User: An arginine juts from a beta strand at this site on a DUF4097 domain-containing protein from Actinomycetes. How does my 65-residue minibinder meet it?

Target: MPTFATPDPIAVTLTLTVADIRLRASERADTVITIGPRDPSNAKDVELAERTRTDFTDGRLEIHAPQPWRVLGPSRNAGALDIEIELPAGSAVHGEAWVADLHTTGDLGRCDFATSMGDLTVDRTGPAKLTTNSRVTAHRIGGTAEIKAAGAVRIDEIGGTTSIKNLNGSTQVGRVEGELTCRSANGDITIGSALAAVTATTSNGSISVDEIVRGDLTLKTANGHIEFGIRPGTAARLDVHTKFGRVRNSLDAADGPGESDEVATVTTRTSHGDIVIRRPEPRTTT

Starting binder: MSFSVLLIAENDKERKELYVSMISDDDDEEDFNEMFEFAVKDVPAKAYFYALAGFKIEKIEIEKN

Co-folded model of the target and the binder:
Amino acid sequence: MPTFATPDPIAVTLTLTVADIRLRASERADTVITIGPRDPSNAKDVELAERTRTDFTDGRLEIHAPQPWRVLGPSRNAGALDIEIELPAGSAVHGEAWVADLHTTGDLGRCDFATSMGDLTVDRTGPAKLTTNSRVTAHRIGGTAEIKAAGAVRIDEIGGTTSIKNLNGSTQVGRVEGELTCRSANGDITIGSALAAVTATTSNGSISVDEIVRGDLTLKTANGHIEFGIRPGTAARLDVHTKFGRVRNSLDAADGPGESDEVATVTTRTSHGDIVIRRPEPRTTT
Amino acid sequence: MSFSVLLIAENDKERKELYVSMISDDDDEEDFNEMFEFAVKDVPAKAYFYALAGFKIEKIEIEKN
């Protein structure tokens, strides 16, 4: 179990095959690495762990598993690793794998990870680039982000400019404080509170924004409904159109020419579906 | 612009179908092509894991219009 003195945030590079990966970022001045077989009774897992190399130099940690398909072609009996890393808050991570579940806790400075299959679960990070044919979950992405998924995407909060591309599954973003561009092929897009510009497009699915506070929003679907609420006190210019559906606007004349501290422009389009404009429901929790 | 990607895998007990389709009326060709390339890369990954699970790959169809 290697331990390194790391008073400052480090850079981690993971080049893996099949792994369960846990990263624990905290206020600390050392880095502790645990690499082992996923199943200690499995000879292939044990062999993979024994052949995995770890190198630490000048604040850079590199972990490299053997790459049999790059040399020998695909193998049905590839082993699997269990990896835990405890490292300083603010550390950066760059990784790739065939199949990996990634779970991070604490504050990362950056999180870039690409896998063909497996769930990526990130607590808090600055910039991020996350790619998987499975699910992506994050509590907060505070910097520029690029997310590609083919399963459910849930991000509680974005603070930086974010691009999400999702092939198949729902996309949920709780609070949008940075500019969001979201493109989906199959699945609904749900946004809690929009405080910055949003471009959300799906081909097959509905789009919902619970509360628009400010910014320019463009919401489009080919097949599905669009529903959005305007926060009381936000002045909104609406440009809505459906080709084969109906528009229902629940805002009344009392919401007219009053002055407001916040402004929004909302453009919505659907071909087959309705557009519903409402006041957001009152919130009862924090 | 449109594309579709279909993968069918089958064993003695189950049939799995992955179907992705996308339609775009705007001229944002770069984003559309990126989604298509992502979908096309998804198929080999899914096929590999279905094969590991004992499925036979029955069909792969890719269309882009």

Advisor: That arginine is the target's Arg183. The binder's second strand runs past it, hydrogen-bonding to neighboring target loops, while its helix lies across the target's Lys165, Leu167 and Met117. Every structure here is predicted, and binding is inferred from those models, never measured.

User: What do Tyr19Arg in the strand and Tyr48Leu and Phe49Ser in the helix do together?

Advisor: Computed binding goes down, so the start remains the current lead. Leucine loses the tyrosine's packing against target Pro74 and its hydrogen bond to the Ser75 backbone. Serine still touches target Met117 but no longer Val99, while binder position 19 keeps its backbone bond to target Asn186. Shrinking the aromatics may be the cost, though no mutation is isolated.

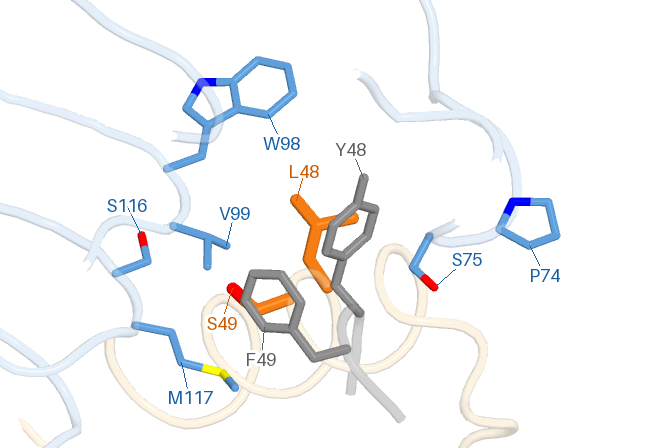
Phe49Ser and Tyr48Leu, with old side chains gray, new ones orange, and target residues including Pro74, Ser75, Val99 and Met117 blue. Only one of the repeated predictions is pictured each time, with dashes for its possible hydrogen bonds; a bond that most other predictions lack is treated as absent in the text.

User: What about Val20Gln, in the second strand?

Advisor: Predicted binding is far weaker, and valine stays. It only grazes target Leu167, Asn168, Ala185 and Asn186, yet with glutamine the binder cannot be placed reliably. A longer, polar side chain may fit poorly there or unsettle the strand.

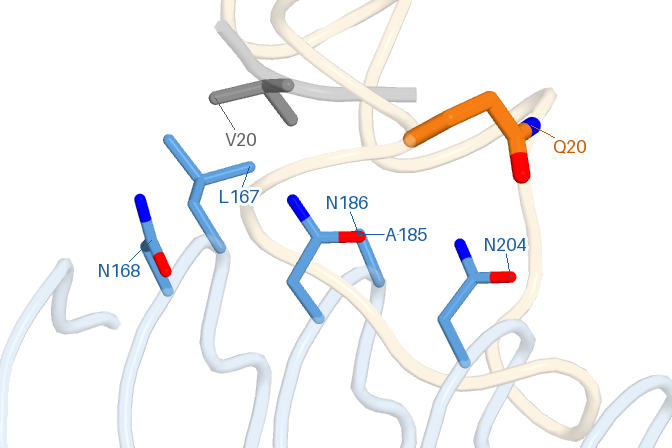
Val20Gln laid onto the earlier design's pose, near target Leu167, Asn168, Ala185 and Asn186.

User: And Ala45Val, in the helix?

Advisor: Computed binding goes up, making this the current lead. Alanine hardly reaches target Ser116 and Asn133, whereas valine rests against Ser116 and Met117, its extra methyl groups probably filling spare room. Binder Ser21 also gains a backbone bond to target Asn204, and binder Met22 meets target Ser203.

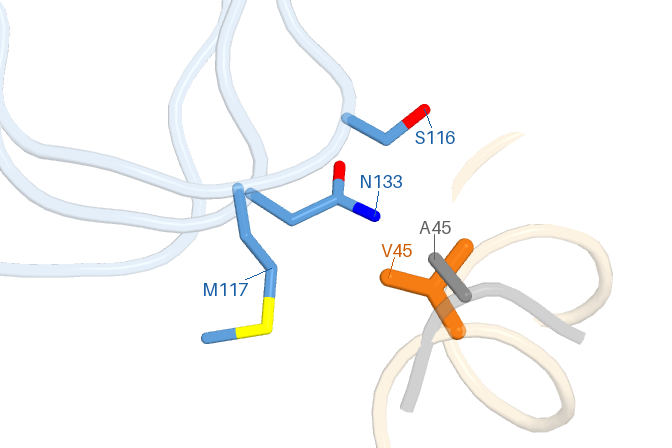
Ala45Val beside target Ser116, Met117 and Asn133.

User: The next step is Asp31Glu, earlier in the helix. What happens?

Advisor: Predicted binding is about the same, so aspartate stays. It forms salt bridges with target Lys165 and Arg183. The longer glutamate leans on both but bridges only to Arg183, apparently an even trade.

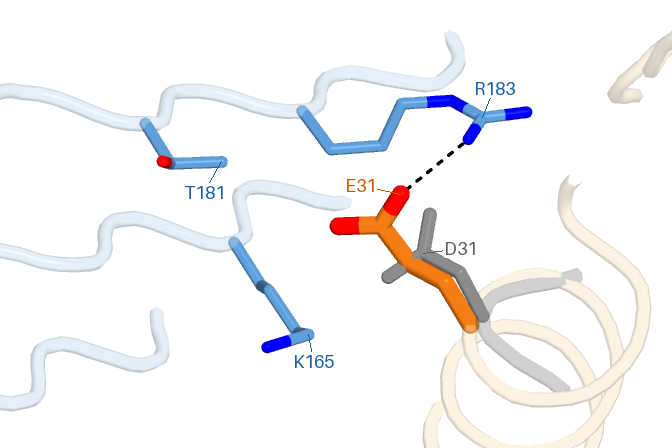
Asp31Glu near target Lys165, Thr181 and Arg183.

User: How do Tyr19Leu, Ser21Asn and Met22Trp fare along the strand?

Advisor: They are predicted to destabilize the complex and are dropped. Leucine keeps the backbone bond to target Asn186, but asparagine loses serine's bonds to target Asn186 and Asn204. Tryptophan spreads onto target Leu167 and Ser184, while binder Ile23 loses its bond to target Ser203, and binder Ser24 and Asp31 their polar links to target Arg183. The bulky ring may push the strand away, though the mutations cannot be separated here.

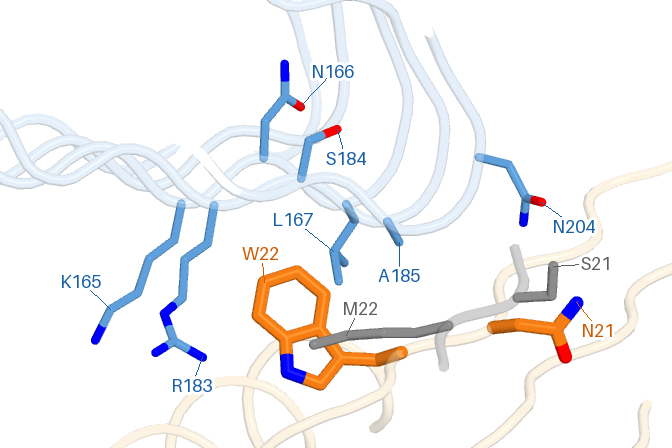
Met22Trp and Ser21Asn among target Leu167, Arg183, Ser184, Ala185 and Asn204.

User: What does Asp28Tyr do, in a binder loop?

Advisor: It makes predicted binding weaker, and the current lead stands. Aspartate has no lasting target contact. Tyrosine lies against target Arg183, but binder Met22 and Met35 both lose that arginine, suggesting that the new contact displaces more useful ones.

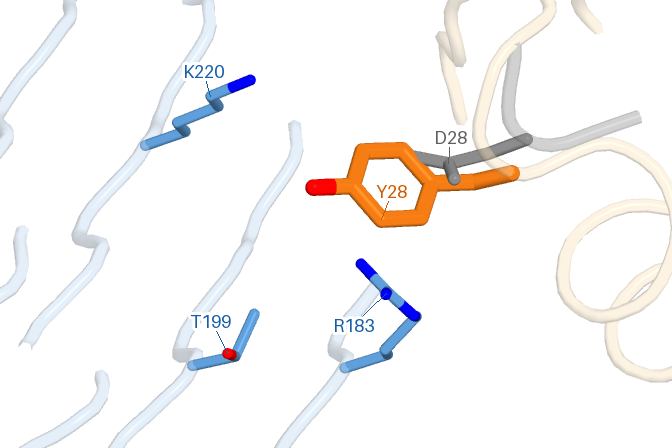
Asp28Tyr with target Arg183, Thr199 and Lys220.

User: And Tyr19His with Lys41Asn and Pro44Phe?

Advisor: Predicted binding is far stronger, and all three join Ala45Val in the current lead. Histidine preserves the backbone bond to target Asn186. In the helix, asparagine replaces a lysine with no steady partner and hydrogen-bonds to target Asn133, as binder Asp42 gives up that bond. Neither residue at binder position 44 holds a target contact, but removing proline may regularize the helix. The contacts alone don't explain so large a gain, and no single mutation can take credit.

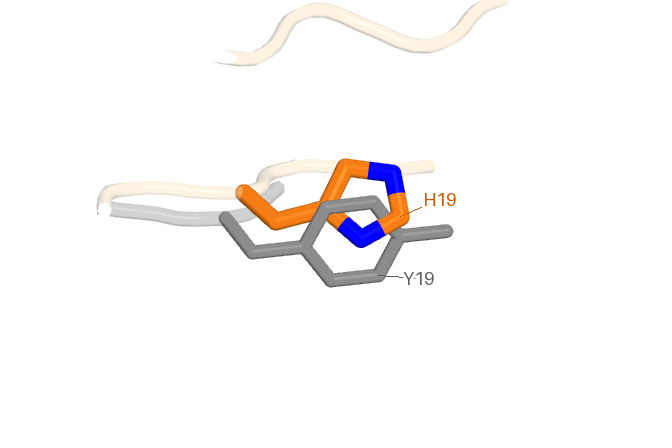
Tyr19His, with no target residue close enough to draw.

User: What comes of Met22Glu, Met35Gln and Lys46Met, spanning strand and helix?

Advisor: Computed binding goes down sharply, so none is kept. Glutamate gains a salt bridge with target Arg183 but leaves Ala185. Glutamine bonds to the target's Asn166 backbone but gives up packing against Lys165 and Ser184. The new methionine still touches target Met117, yet loses lysine's bond to the target's Asn133 backbone. The added polar contacts plausibly fail to repay the lost packing and the cost of shedding water.

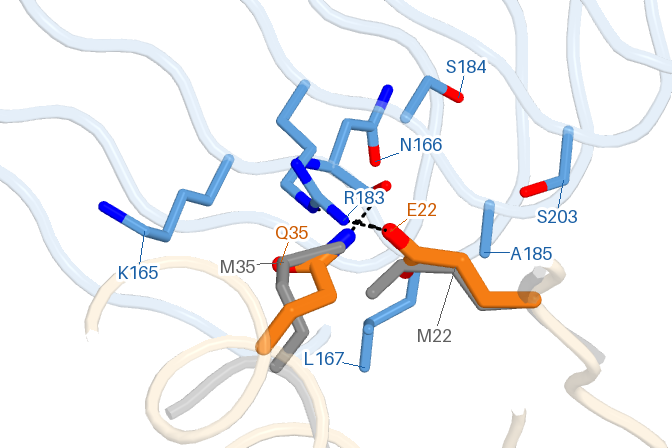
Met35Gln and Met22Glu near target Lys165, Asn166, Arg183 and Ala185.

User: How about Met22Phe alone?

Advisor: Computed binding holds level, and methionine stays. The ring keeps target Ala185 and exchanges Arg183 for Ser184, while binder Asp26 picks up a salt bridge to that arginine. This strand position seems to accept another hydrophobic side chain of similar size.

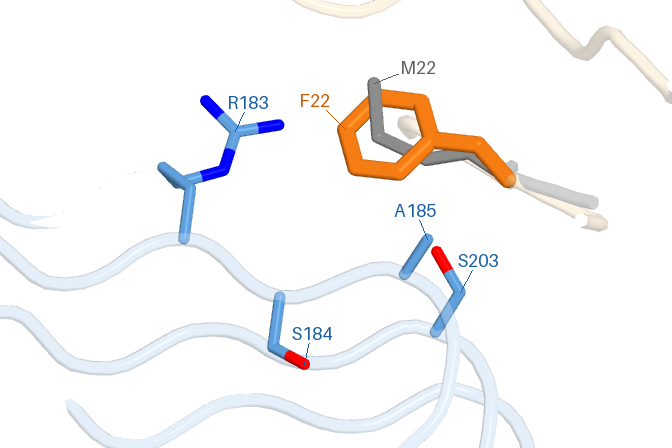
Met22Phe beside target Arg183, Ser184, Ala185 and Ser203.

User: And Met1Arg, in the first strand?

Advisor: Predicted binding is essentially unchanged, so it is not carried forward. Neither side chain engages the target steadily. Binder Asn41 loses its bond to target Asn133, which suggests that bond is dispensable.

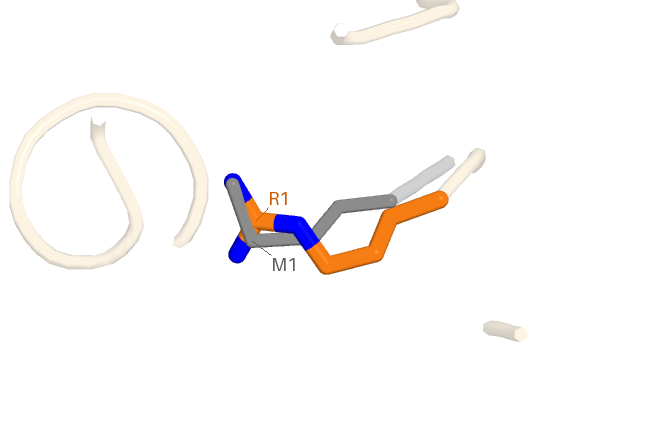
Met1Arg, with no target residue near enough to show.

User: What about Leu18Gln and His19Tyr in the strand, with Glu34Asp in the helix?

Advisor: Computed binding hardly moves, and the current lead remains. Binder position 18 only brushes target Asn168 either way, and tyrosine keeps the backbone bond to target Asn186. Aspartate retains the salt bridges to target Lys148 and Lys165, avoiding the like charge of Glu146 but losing packing against Lys165. With tyrosine restored at no net cost, histidine seems unlikely to explain the earlier gain.

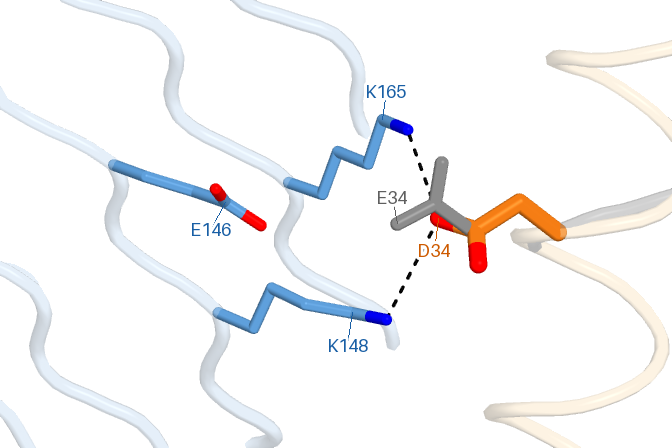
Glu34Asp with target Glu146, Lys148 and Lys165.

User: The next step combines Phe32Ile, Phe38Arg and Asp42Glu, all in the helix. What is the result?

Advisor: The set is predicted to destabilize the complex and is left behind. Binder position 32 has no steady target contact before or after, and glutamate adds contact with target Ala150. Binder Phe38 lies over target Lys148, Ala149 and Leu167; arginine keeps some of that packing and bonds to the target backbone at Ala149 and Lys165. A positive charge beside lysines may be costly, though the other mutations could contribute.

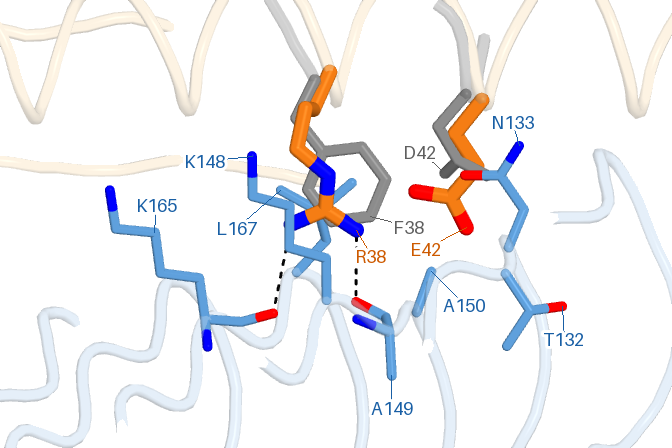
Phe38Arg and Asp42Glu among target Asn133, Lys148, Ala149, Ala150 and Leu167.

User: What does Asp31Ser do?

Advisor: It leaves predicted binding much as it was, so aspartate is retained. Serine gives up the salt bridges to target Lys165 and Arg183 but touches and hydrogen-bonds to the arginine. Since glutamate is also tolerated, a polar contact may be enough here.

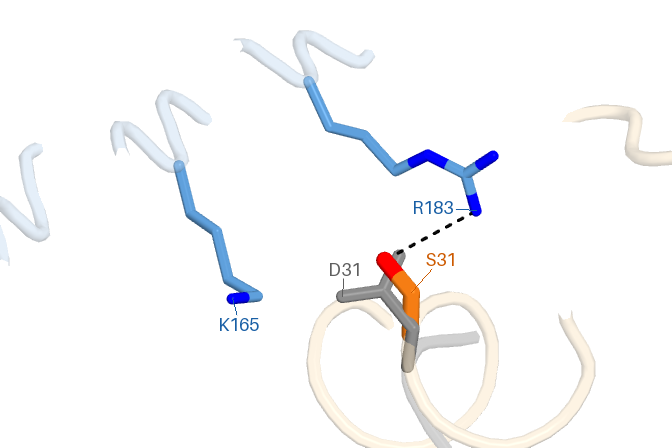
Asp31Ser near target Lys165 and Arg183.

User: And Ser21Asn by itself?

Advisor: Computed binding stays about even, and serine remains. Asparagine loses the side-chain bond to target Asn204 but keeps the backbone one. That points toward tryptophan as the trouble in the earlier strand combination, although the background differs.

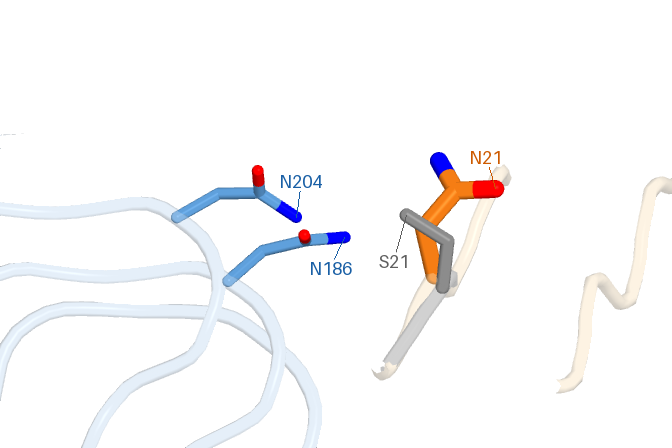
Ser21Asn beside target Asn186 and Asn204.

User: How do His19Tyr, Met22Gly and Asp42Asn fare?

Advisor: Predicted binding is weaker, and they are not adopted. Tyrosine again keeps the backbone bond to target Asn186. Glycine abandons methionine's packing against target Arg183 and Ala185, and may loosen the strand. Asparagine gains a hydrogen bond to target Asn133, while binder Lys46 loses its own. Glycine is the likeliest cause, but it is not tested alone.

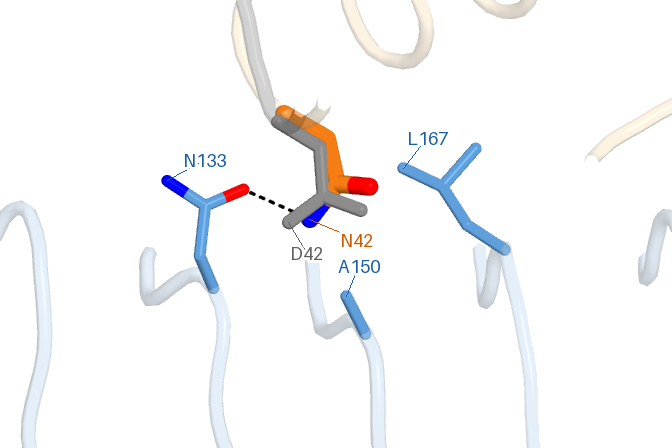
Asp42Asn with target Asn133, Ala150 and Leu167.

User: Which design comes out best overall?

Advisor: The one carrying Tyr19His, Lys41Asn, Pro44Phe and Ala45Val, whose predicted binding is far stronger than the start's.

Final binder: MSFSVLLIAENDKERKELHVSMISDDDDEEDFNEMFEFAVNDVFVKAYFYALAGFKIEKIEIEKN

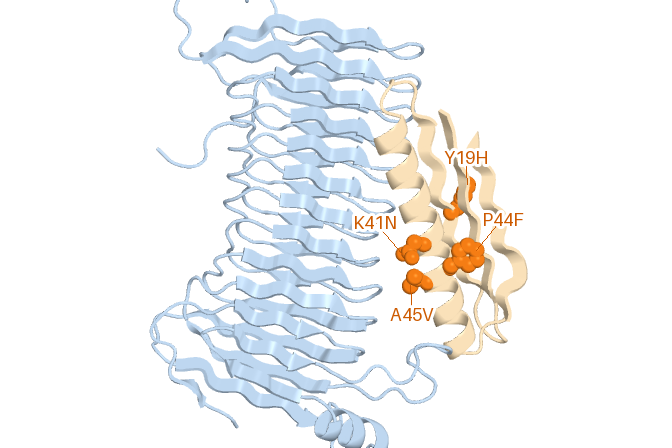
The whole final complex, with the target pale blue, the binder pale orange and side chains that differ from the start as orange spheres.

User: So what does this target want from a binder?

Advisor: The predictions favor a strand whose positions 19, 21 and 23 make backbone bonds to target Asn186, Asn204 and Ser203, with some freedom of side chain at 19 and 21. They favor valine at binder position 20, against target Leu167, and methionine or phenylalanine at 22, over target Ala185.

Along the helix, they favor hydrophobic packing: binder Met35 against target Lys165 and Arg183, binder Phe38 against target Ala149 and Leu167, and, best isolated, binder Val45 against target Ser116 and Met117. Around these, the best design offers an acid at 34 to the target's lysines, a polar group at 31 to its arginine, and lysine at 46 to its Asn133. It also keeps aromatics at 48 and 49 and has no proline at 44.

The predictions argue against glutamine at binder position 20 and tyrosine at 28. Less certainly, because these come in combinations, they disfavor glycine, glutamate or tryptophan at 22, polar replacements at 35 and 38, and smaller residues at 48 and 49. In these models, a new hydrogen bond or salt bridge is generally a poor exchange for existing hydrophobic packing.